Editing a nanobody against TusB

The starting design was a 117-residue nanobody set against TusB, a sulfurtransferase complex subunit from Gammaproteobacteria. All three of its CDR loops met the target, mostly along one helix and a neighbouring strand. Every structure and binding outcome described here came from computation, and none was measured.

TusB sequence: MNTLHLLNKSPFLGNTFDTVLAFIHEHDGILLTGDAVYALQPNTVFLMKIKQLPVTIYALNEDMTARAIDSTSHDIKIVDYSAFVRLCTEYKKVVTWS

Starting nanobody: QVQLQESGGGLVQAGGSLRLSCAASGSTSGIFIMGWYRQAPGKQRELVAVIYDGRISYADSVKGRFTISRDNAKNTVYLQMDSLRPEDTAVYYCNALQNGEEVEVYWGQGTQVTVSS

Predicted structure:
Amino acid sequence: MNTLHLLNKSPFLGNTFDTVLAFIHEHDGILLTGDAVYALQPNTVFLMKIKQLPVTIYALNEDMTARAIDSTSHDIKIVDYSAFVRLCTEYKKVVTWS
Amino acid sequence: QVQLQESGGGLVQAGGSLRLSCAASGSTSGIFIMGWYRQAPGKQRELVAVIYDGRISYADSVKGRFTISRDNAKNTVYLQMDSLRPEDTAVYYCNALQNGEEVEVYWGQGTQVTVSS
């Protein structure tokens, strides 16, 4: 099953991020929104973990810009809201992790 | 299983205002995105405004002039359109995405907005 996992909470709060990683399957996607974009900060354990995943990683540009988060990784697809809505139609299911 | 009904379109002079409404009815549990698109003659349908989990985004062309809001109790989304320009002339469509066995996409029939110069 192709699932898009939407994360909106900081990886520094609780263990939700690690729980999501445990349920990820190949062909899933992860979309980082809100405070979840802090996972993209350089040299963090979280960035290292997401780069090893066999899935597509997306990040919402508006949330990155609002938090002054830059990504130089070619493995992270930066999307605007229009592309975000389109992604939700391209996956069979969307799961929001809070 | 979700029906979307738009209302509030019409003819207005440039600089004027309109308020569009979109009521969702039927089996509405699991709707997680609602928004507005528009399609002008000879153009592709484009996103105007969207609400996801209380978060709002607008197309650059309408920022500062249009306001989207949602009344969750009524499953209704609104688009307040101020400082209208002739280039805002289009059919406006309500859109909703619903989680179920798979993501389902719903569109309203559209409402015409015509802005005269």

Residues are numbered sequentially along each chain, without an antibody numbering scheme. The nanobody's I33, L47, V50, S57, L97 and V105 covered the TusB helix between Y81 and T89, while its CDR3 ran beside TusB K92 to V94. All edits were made in the nanobody, each on the running best, which at first was the starting design.

N99L replaced a CDR3 asparagine that touched TusB V94 and hydrogen-bonded to its backbone. Computed binding went down. The mutant could not be placed reliably, but a leucine side chain cannot form that hydrogen bond, which may explain the loss.

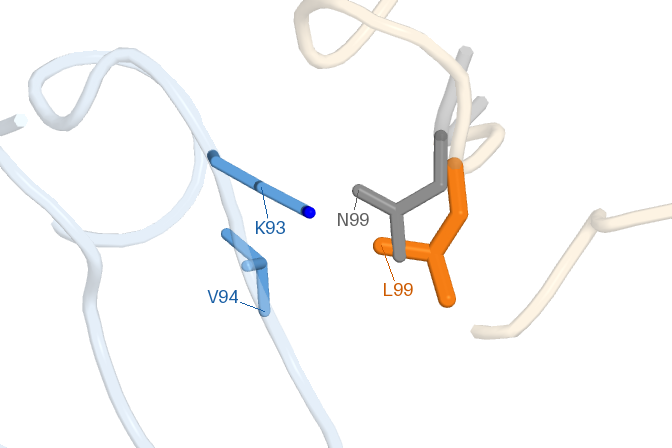
N99L beside TusB K93 and V94, with the old side chain in gray, the new one in orange and target residues in blue. Throughout, dashed lines are the polar contacts of just the one model drawn; the text follows the consensus of the predictions, so the two can differ.

S57R put a long, positive side chain where a CDR2 serine had rested against TusB Y81. The edit was predicted to be harmless, though with no gain it was not kept. The binding geometry was too uncertain to show why.

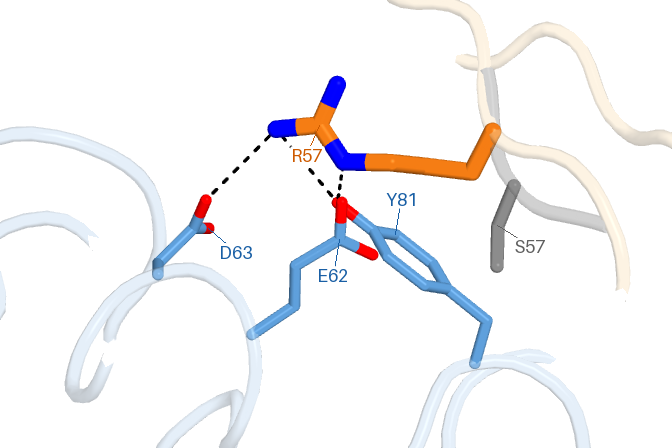
S57R near TusB E62, D63 and Y81.

L97F and V103T came together in CDR3. L97 had touched TusB V85, C88 and T89, while V103 lay against TusB K93 and V94 and shared a backbone hydrogen bond with the target's K92. The modelled interaction got weaker. No dependable structure emerged, and either the added bulk or the added polarity could have been responsible.

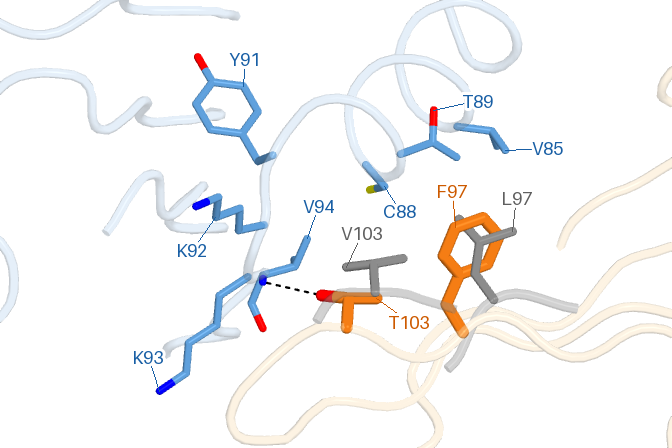
L97F and V103T with TusB V85, C88, T89 and Y91 to V94.

V103Y placed a large aromatic ring at the valine next to TusB K93 and V94. It was predicted to be harmful. Its contacts were unresolved, but tyrosine may have fitted poorly where the two backbones ran close together.

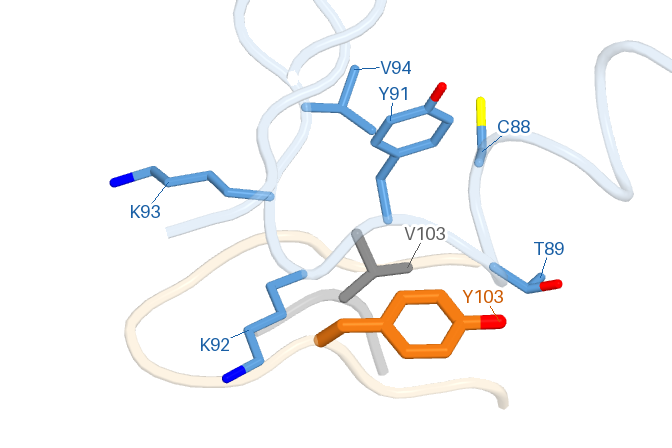
V103Y laid onto the earlier pose, near TusB K92, K93 and V94.

Y52A removed a CDR2 ring that leaned on TusB L6 and F84, and the accompanying V103I lengthened the valine beside TusB V94. Computed binding fell, and the mutant's placement was uncertain. Losing the ring was the larger chemical change, but the two effects could not be separated.

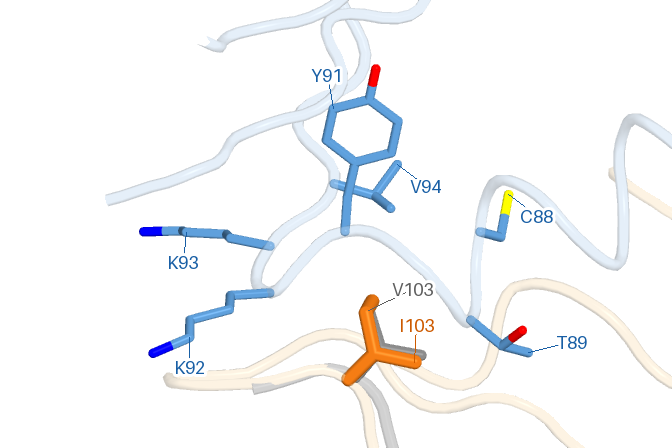
V103I near TusB K92, K93 and V94.

D53G removed a CDR2 aspartate that only grazed TusB N8. Computed binding stayed about level, and the edit was not kept. There was no trustworthy pose, though the result suggested that the aspartate contributed little.

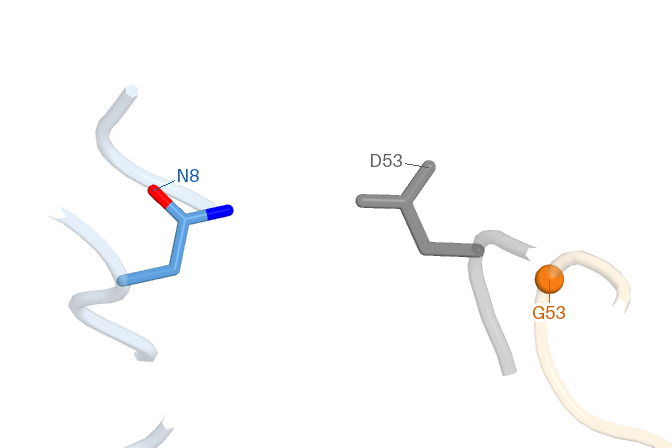
D53G next to TusB N8.

L97R brought a charge to the position that touched TusB V85, C88 and T89. The modelled interaction weakened. The arginine's position was unclear, but burying a charge against this largely nonpolar helix face would probably be costly.

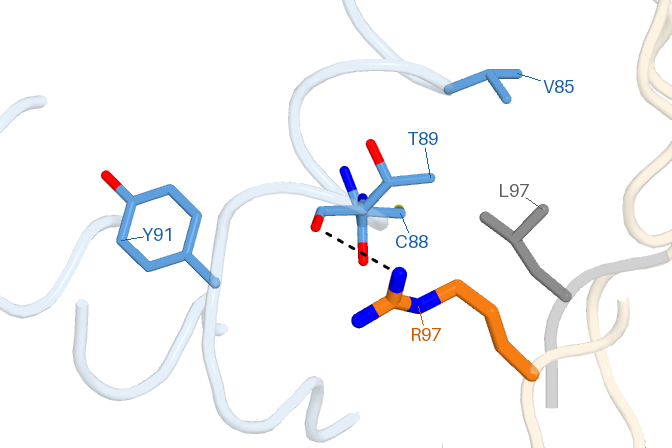
L97R with TusB V85, C88 and T89.

F32W enlarged the CDR1 ring that sat against TusB C88 and V94. The edit was predicted to be harmful. Tryptophan may have been too bulky, although no reliable structure was available to support that idea.

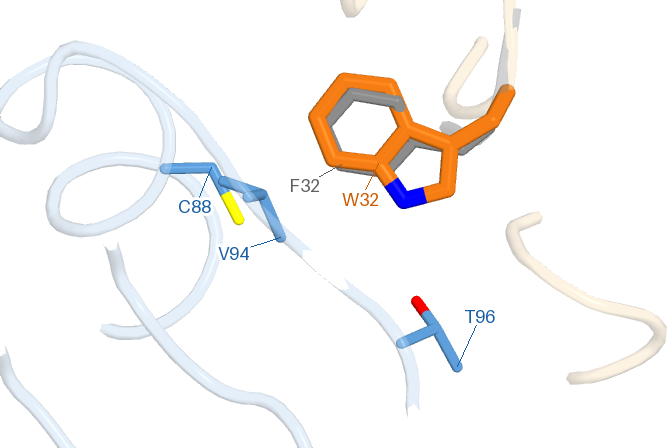
F32W with TusB C88, V94 and T96.

R55L exchanged the CDR2 arginine that formed a salt bridge with TusB D63 for a hydrophobic residue. Computed binding dropped, so the starting design remained the running best. The new contacts were uncertain, but leucine may have been a poor neighbour for the charged aspartate.

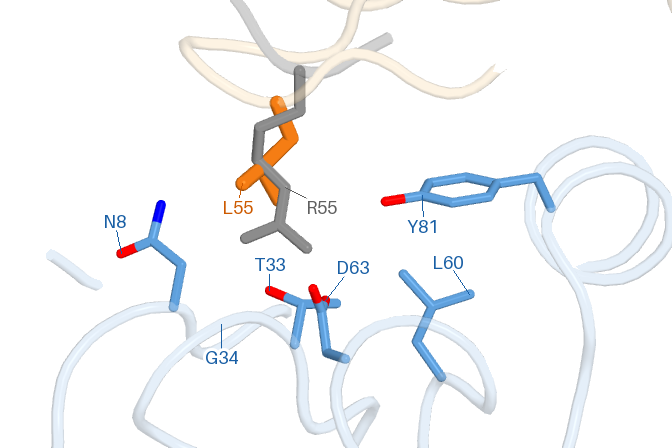
R55L near TusB T33, G34, D63 and Y81.

D53R and S57T were combined in CDR2, reversing the charge that brushed TusB N8 and adding a methyl group to the serine on TusB Y81. The modelled interaction got much stronger, and this mutant became the running best. R53 only skimmed TusB N8 and T96, while T57 touched TusB E62 and Y81.

The whole nanobody also shifted. Its Y52 gained a hydrogen bond to TusB T33, and its framework residues Y37 and L47 reached TusB S82 and Y81, respectively. Meanwhile F32 left TusB C88 and V94, and I33 left TusB V85. The gain may have come from this new seating, and neither edit could be credited alone.

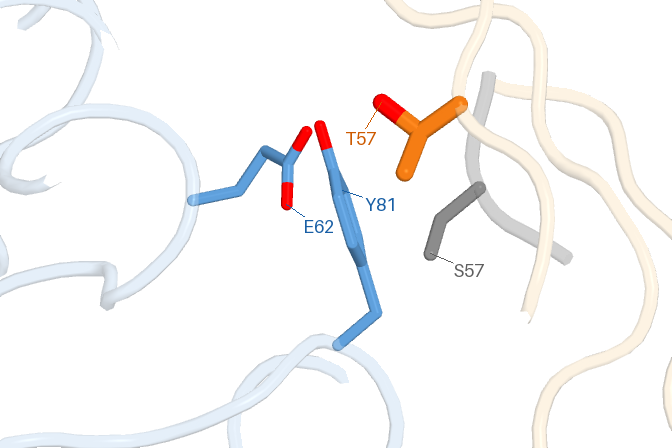
S57T with TusB E62 and Y81.

V103R changed a valine that now lay against TusB V94 and shared a backbone hydrogen bond with it. Computed binding went down sharply. The mutant had no well-defined pose. As with tyrosine earlier, a large side chain may have disturbed a backbone pairing that suited compact, strand-favoring valine.

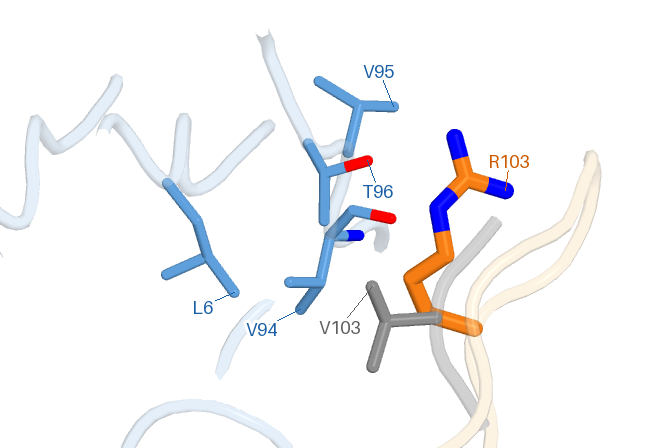
V103R laid onto the earlier pose, near TusB L6 and V94 to T96.

I33L moved the branch point of a CDR1 side chain that touched TusB F84. It was predicted to be helpful and was carried forward. L33 reached both Y81 and F84 of TusB, while the nanobody's F32 settled against TusB L6 and its R53 against TusB N8. Leucine and isoleucine are the same size, so a better match in shape was the likely reason.

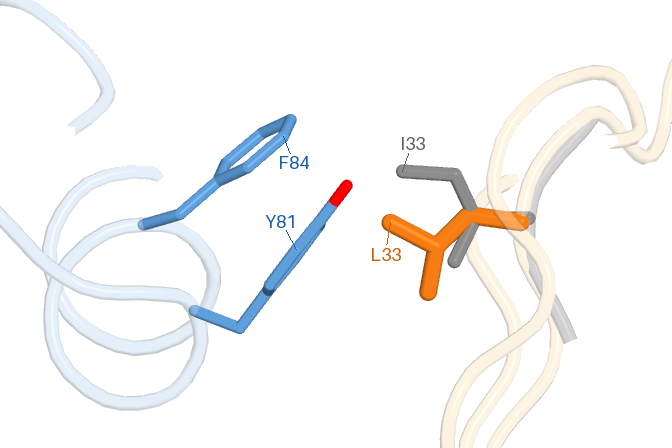
I33L with TusB Y81 and F84.

T57W put the largest side chain in place of the threonine on TusB Y81. The modelled interaction became much weaker. W57 kept that contact and hydrogen-bonded to TusB E62, but the nanobody moved. F32 went from TusB L6 back to C88 and V94, and L33 picked up TusB V85, while Y37 lost TusB S82 and V50 lost TusB Y81. The bulky ring seemed to partly undo the earlier shift, at a cost that a new hydrogen bond did not repay.

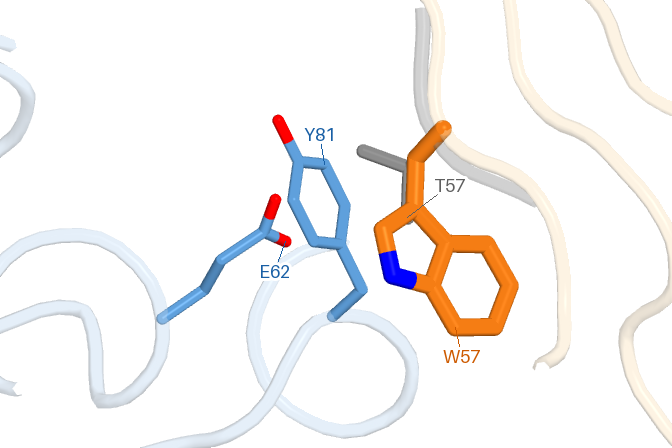
T57W with TusB E62 and Y81, the old binder laid onto the new pose.

R55T shortened the arginine that paired with TusB D63 but also lay near the positive TusB R67. The edit was predicted to be harmless, and the running best stayed as it was. T55 made no consistent target contact, so losing an attraction and a repulsion together may have evened out. Threonine is also more polar than the leucine tried here earlier, although that edit was made on a different design.

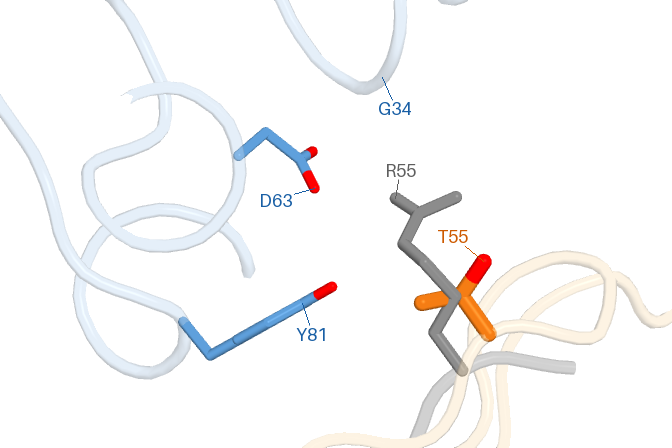
R55T near TusB G34, D63 and Y81.

Y52F and L97F were tried as a pair. Y52 had hydrogen-bonded to TusB T33 and nestled against the target's Y81 and F84, while L97 touched TusB F84 and V85. Computed binding fell steeply, and the complex could not be modelled with confidence. The lost hydroxyl, crowding at the helix, or both could have been the cause.

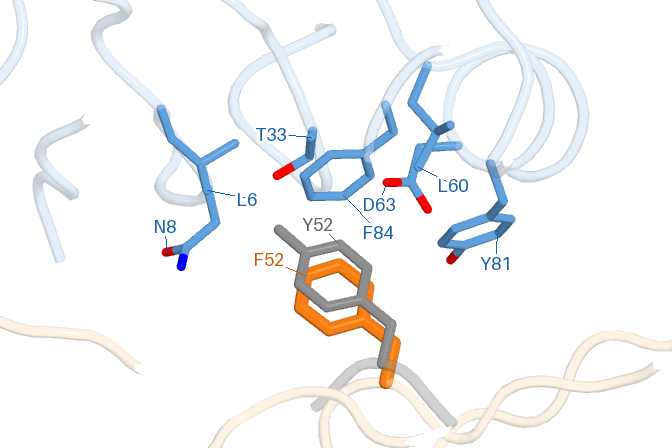
Y52F laid onto the earlier pose, near TusB T33, L60, Y81 and F84.

V50D introduced an acid at the CDR2 valine resting on TusB Y81. It was predicted to be very harmful. No clear pose resulted, but aspartate would probably have had to shed water beside the ring with no positive partner to compensate.

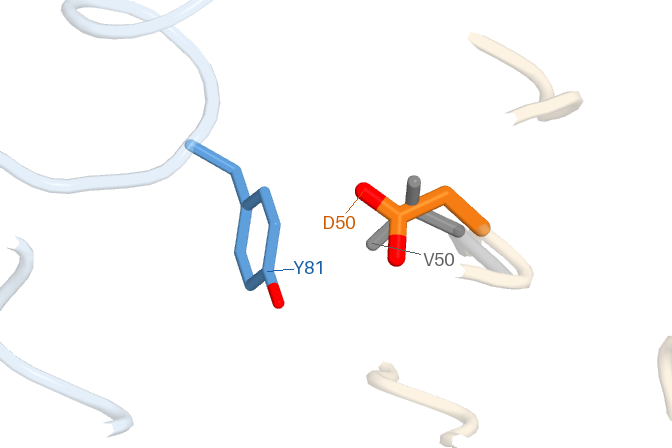
V50D laid onto the earlier pose, beside TusB Y81.

E102Y replaced a CDR3 glutamate that lay against TusB K93. Computed binding went up, and the edit joined the running best. Y102 hydrogen-bonded to TusB K93 and spread across that residue and the adjacent V94 and V95. Glutamate might look like the natural partner for lysine, but it had shown no salt bridge, and tyrosine probably did better by covering more of the strand while still offering a polar group.

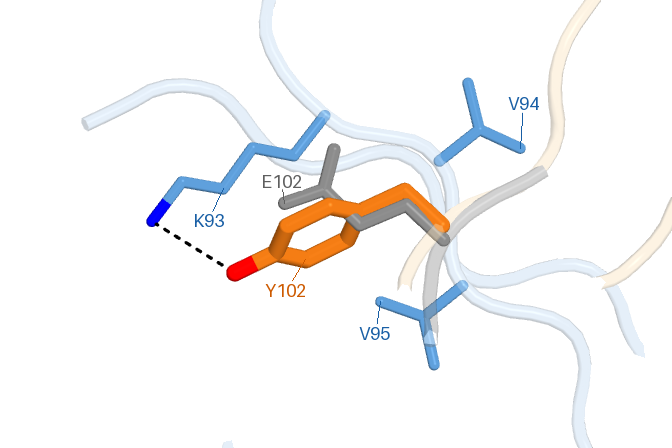
E102Y with TusB K93, V94 and V95.

N95R put a long, charged residue at the base of CDR3, where asparagine touched TusB V85. The modelled interaction got far weaker. The new contacts could not be established, though arginine plausibly lacked room against the helix.

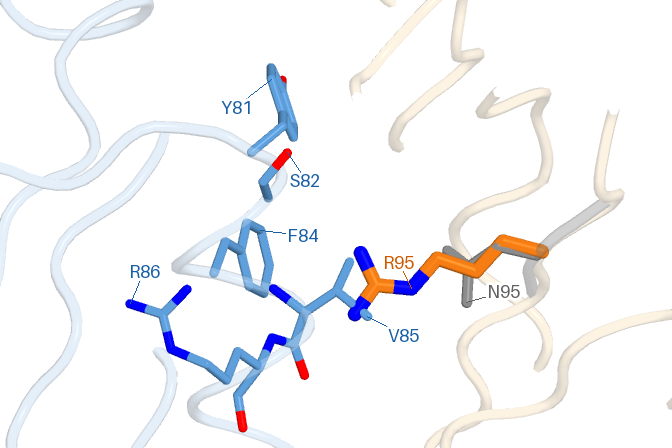
N95R laid onto the earlier pose, near TusB S82, V85 and R86.

F32L traded the CDR1 ring on TusB L6 for a smaller aliphatic side chain. Computed binding went down, and the edit was dropped. L32 scarcely reached TusB L6 and T96. Although N99 gained a hydrogen bond to TusB T96, R53 lost its own bond to that residue, V103 lost contact with it, and L97 came away from TusB V85. Leucine was probably too small to maintain the surrounding fit.

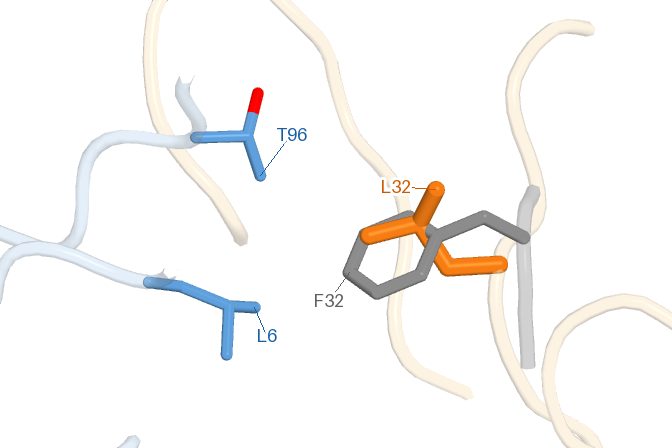
F32L with TusB L6 and T96.

The best design overall carried I33L, D53R, S57T and E102Y. Its predicted binding was far stronger than that of the starting design, and its interface was modelled with confidence.

Final nanobody: QVQLQESGGGLVQAGGSLRLSCAASGSTSGIFLMGWYRQAPGKQRELVAVIYRGRITYADSVKGRFTISRDNAKNTVYLQMDSLRPEDTAVYYCNALQNGEYVEVYWGQGTQVTVSS

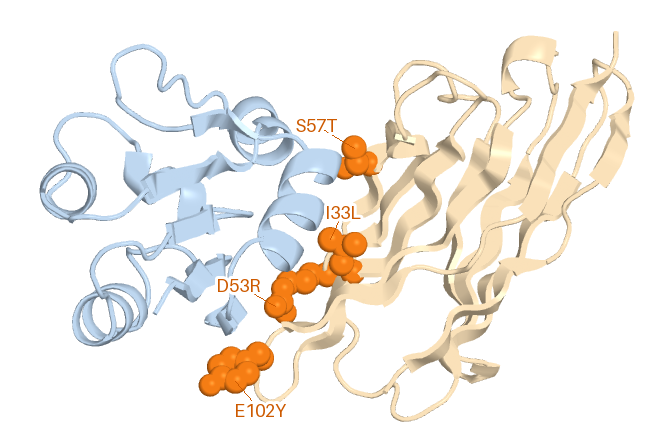
The final complex, with TusB in pale blue, the nanobody in pale orange and the side chains that differ from the start as orange spheres.

Taken together, the predictions favored a binder that covered TusB Y81, F84 and V85 with closely fitting, uncharged side chains. On the nanobody that meant leucines at 33 and 97, valine at 50, asparagine at 95 and a tyrosine at 52 that also hydrogen-bonded to TusB T33. Arginine at 53 and threonine at 57 were favored as a pair, and phenylalanine at 32 fared better than a larger or a smaller replacement. Along the TusB strand from K93 to T96, the models preferred a nanobody with a polar asparagine at 99, tyrosine at 102 and a compact valine at 103, where the backbones paired.

The predictions argued against charges at nanobody positions 50, 95 and 97, large side chains at 103, and tryptophan at 57. The salt bridge from position 55 appeared dispensable when threonine took the arginine's place, although leucine there was disfavored.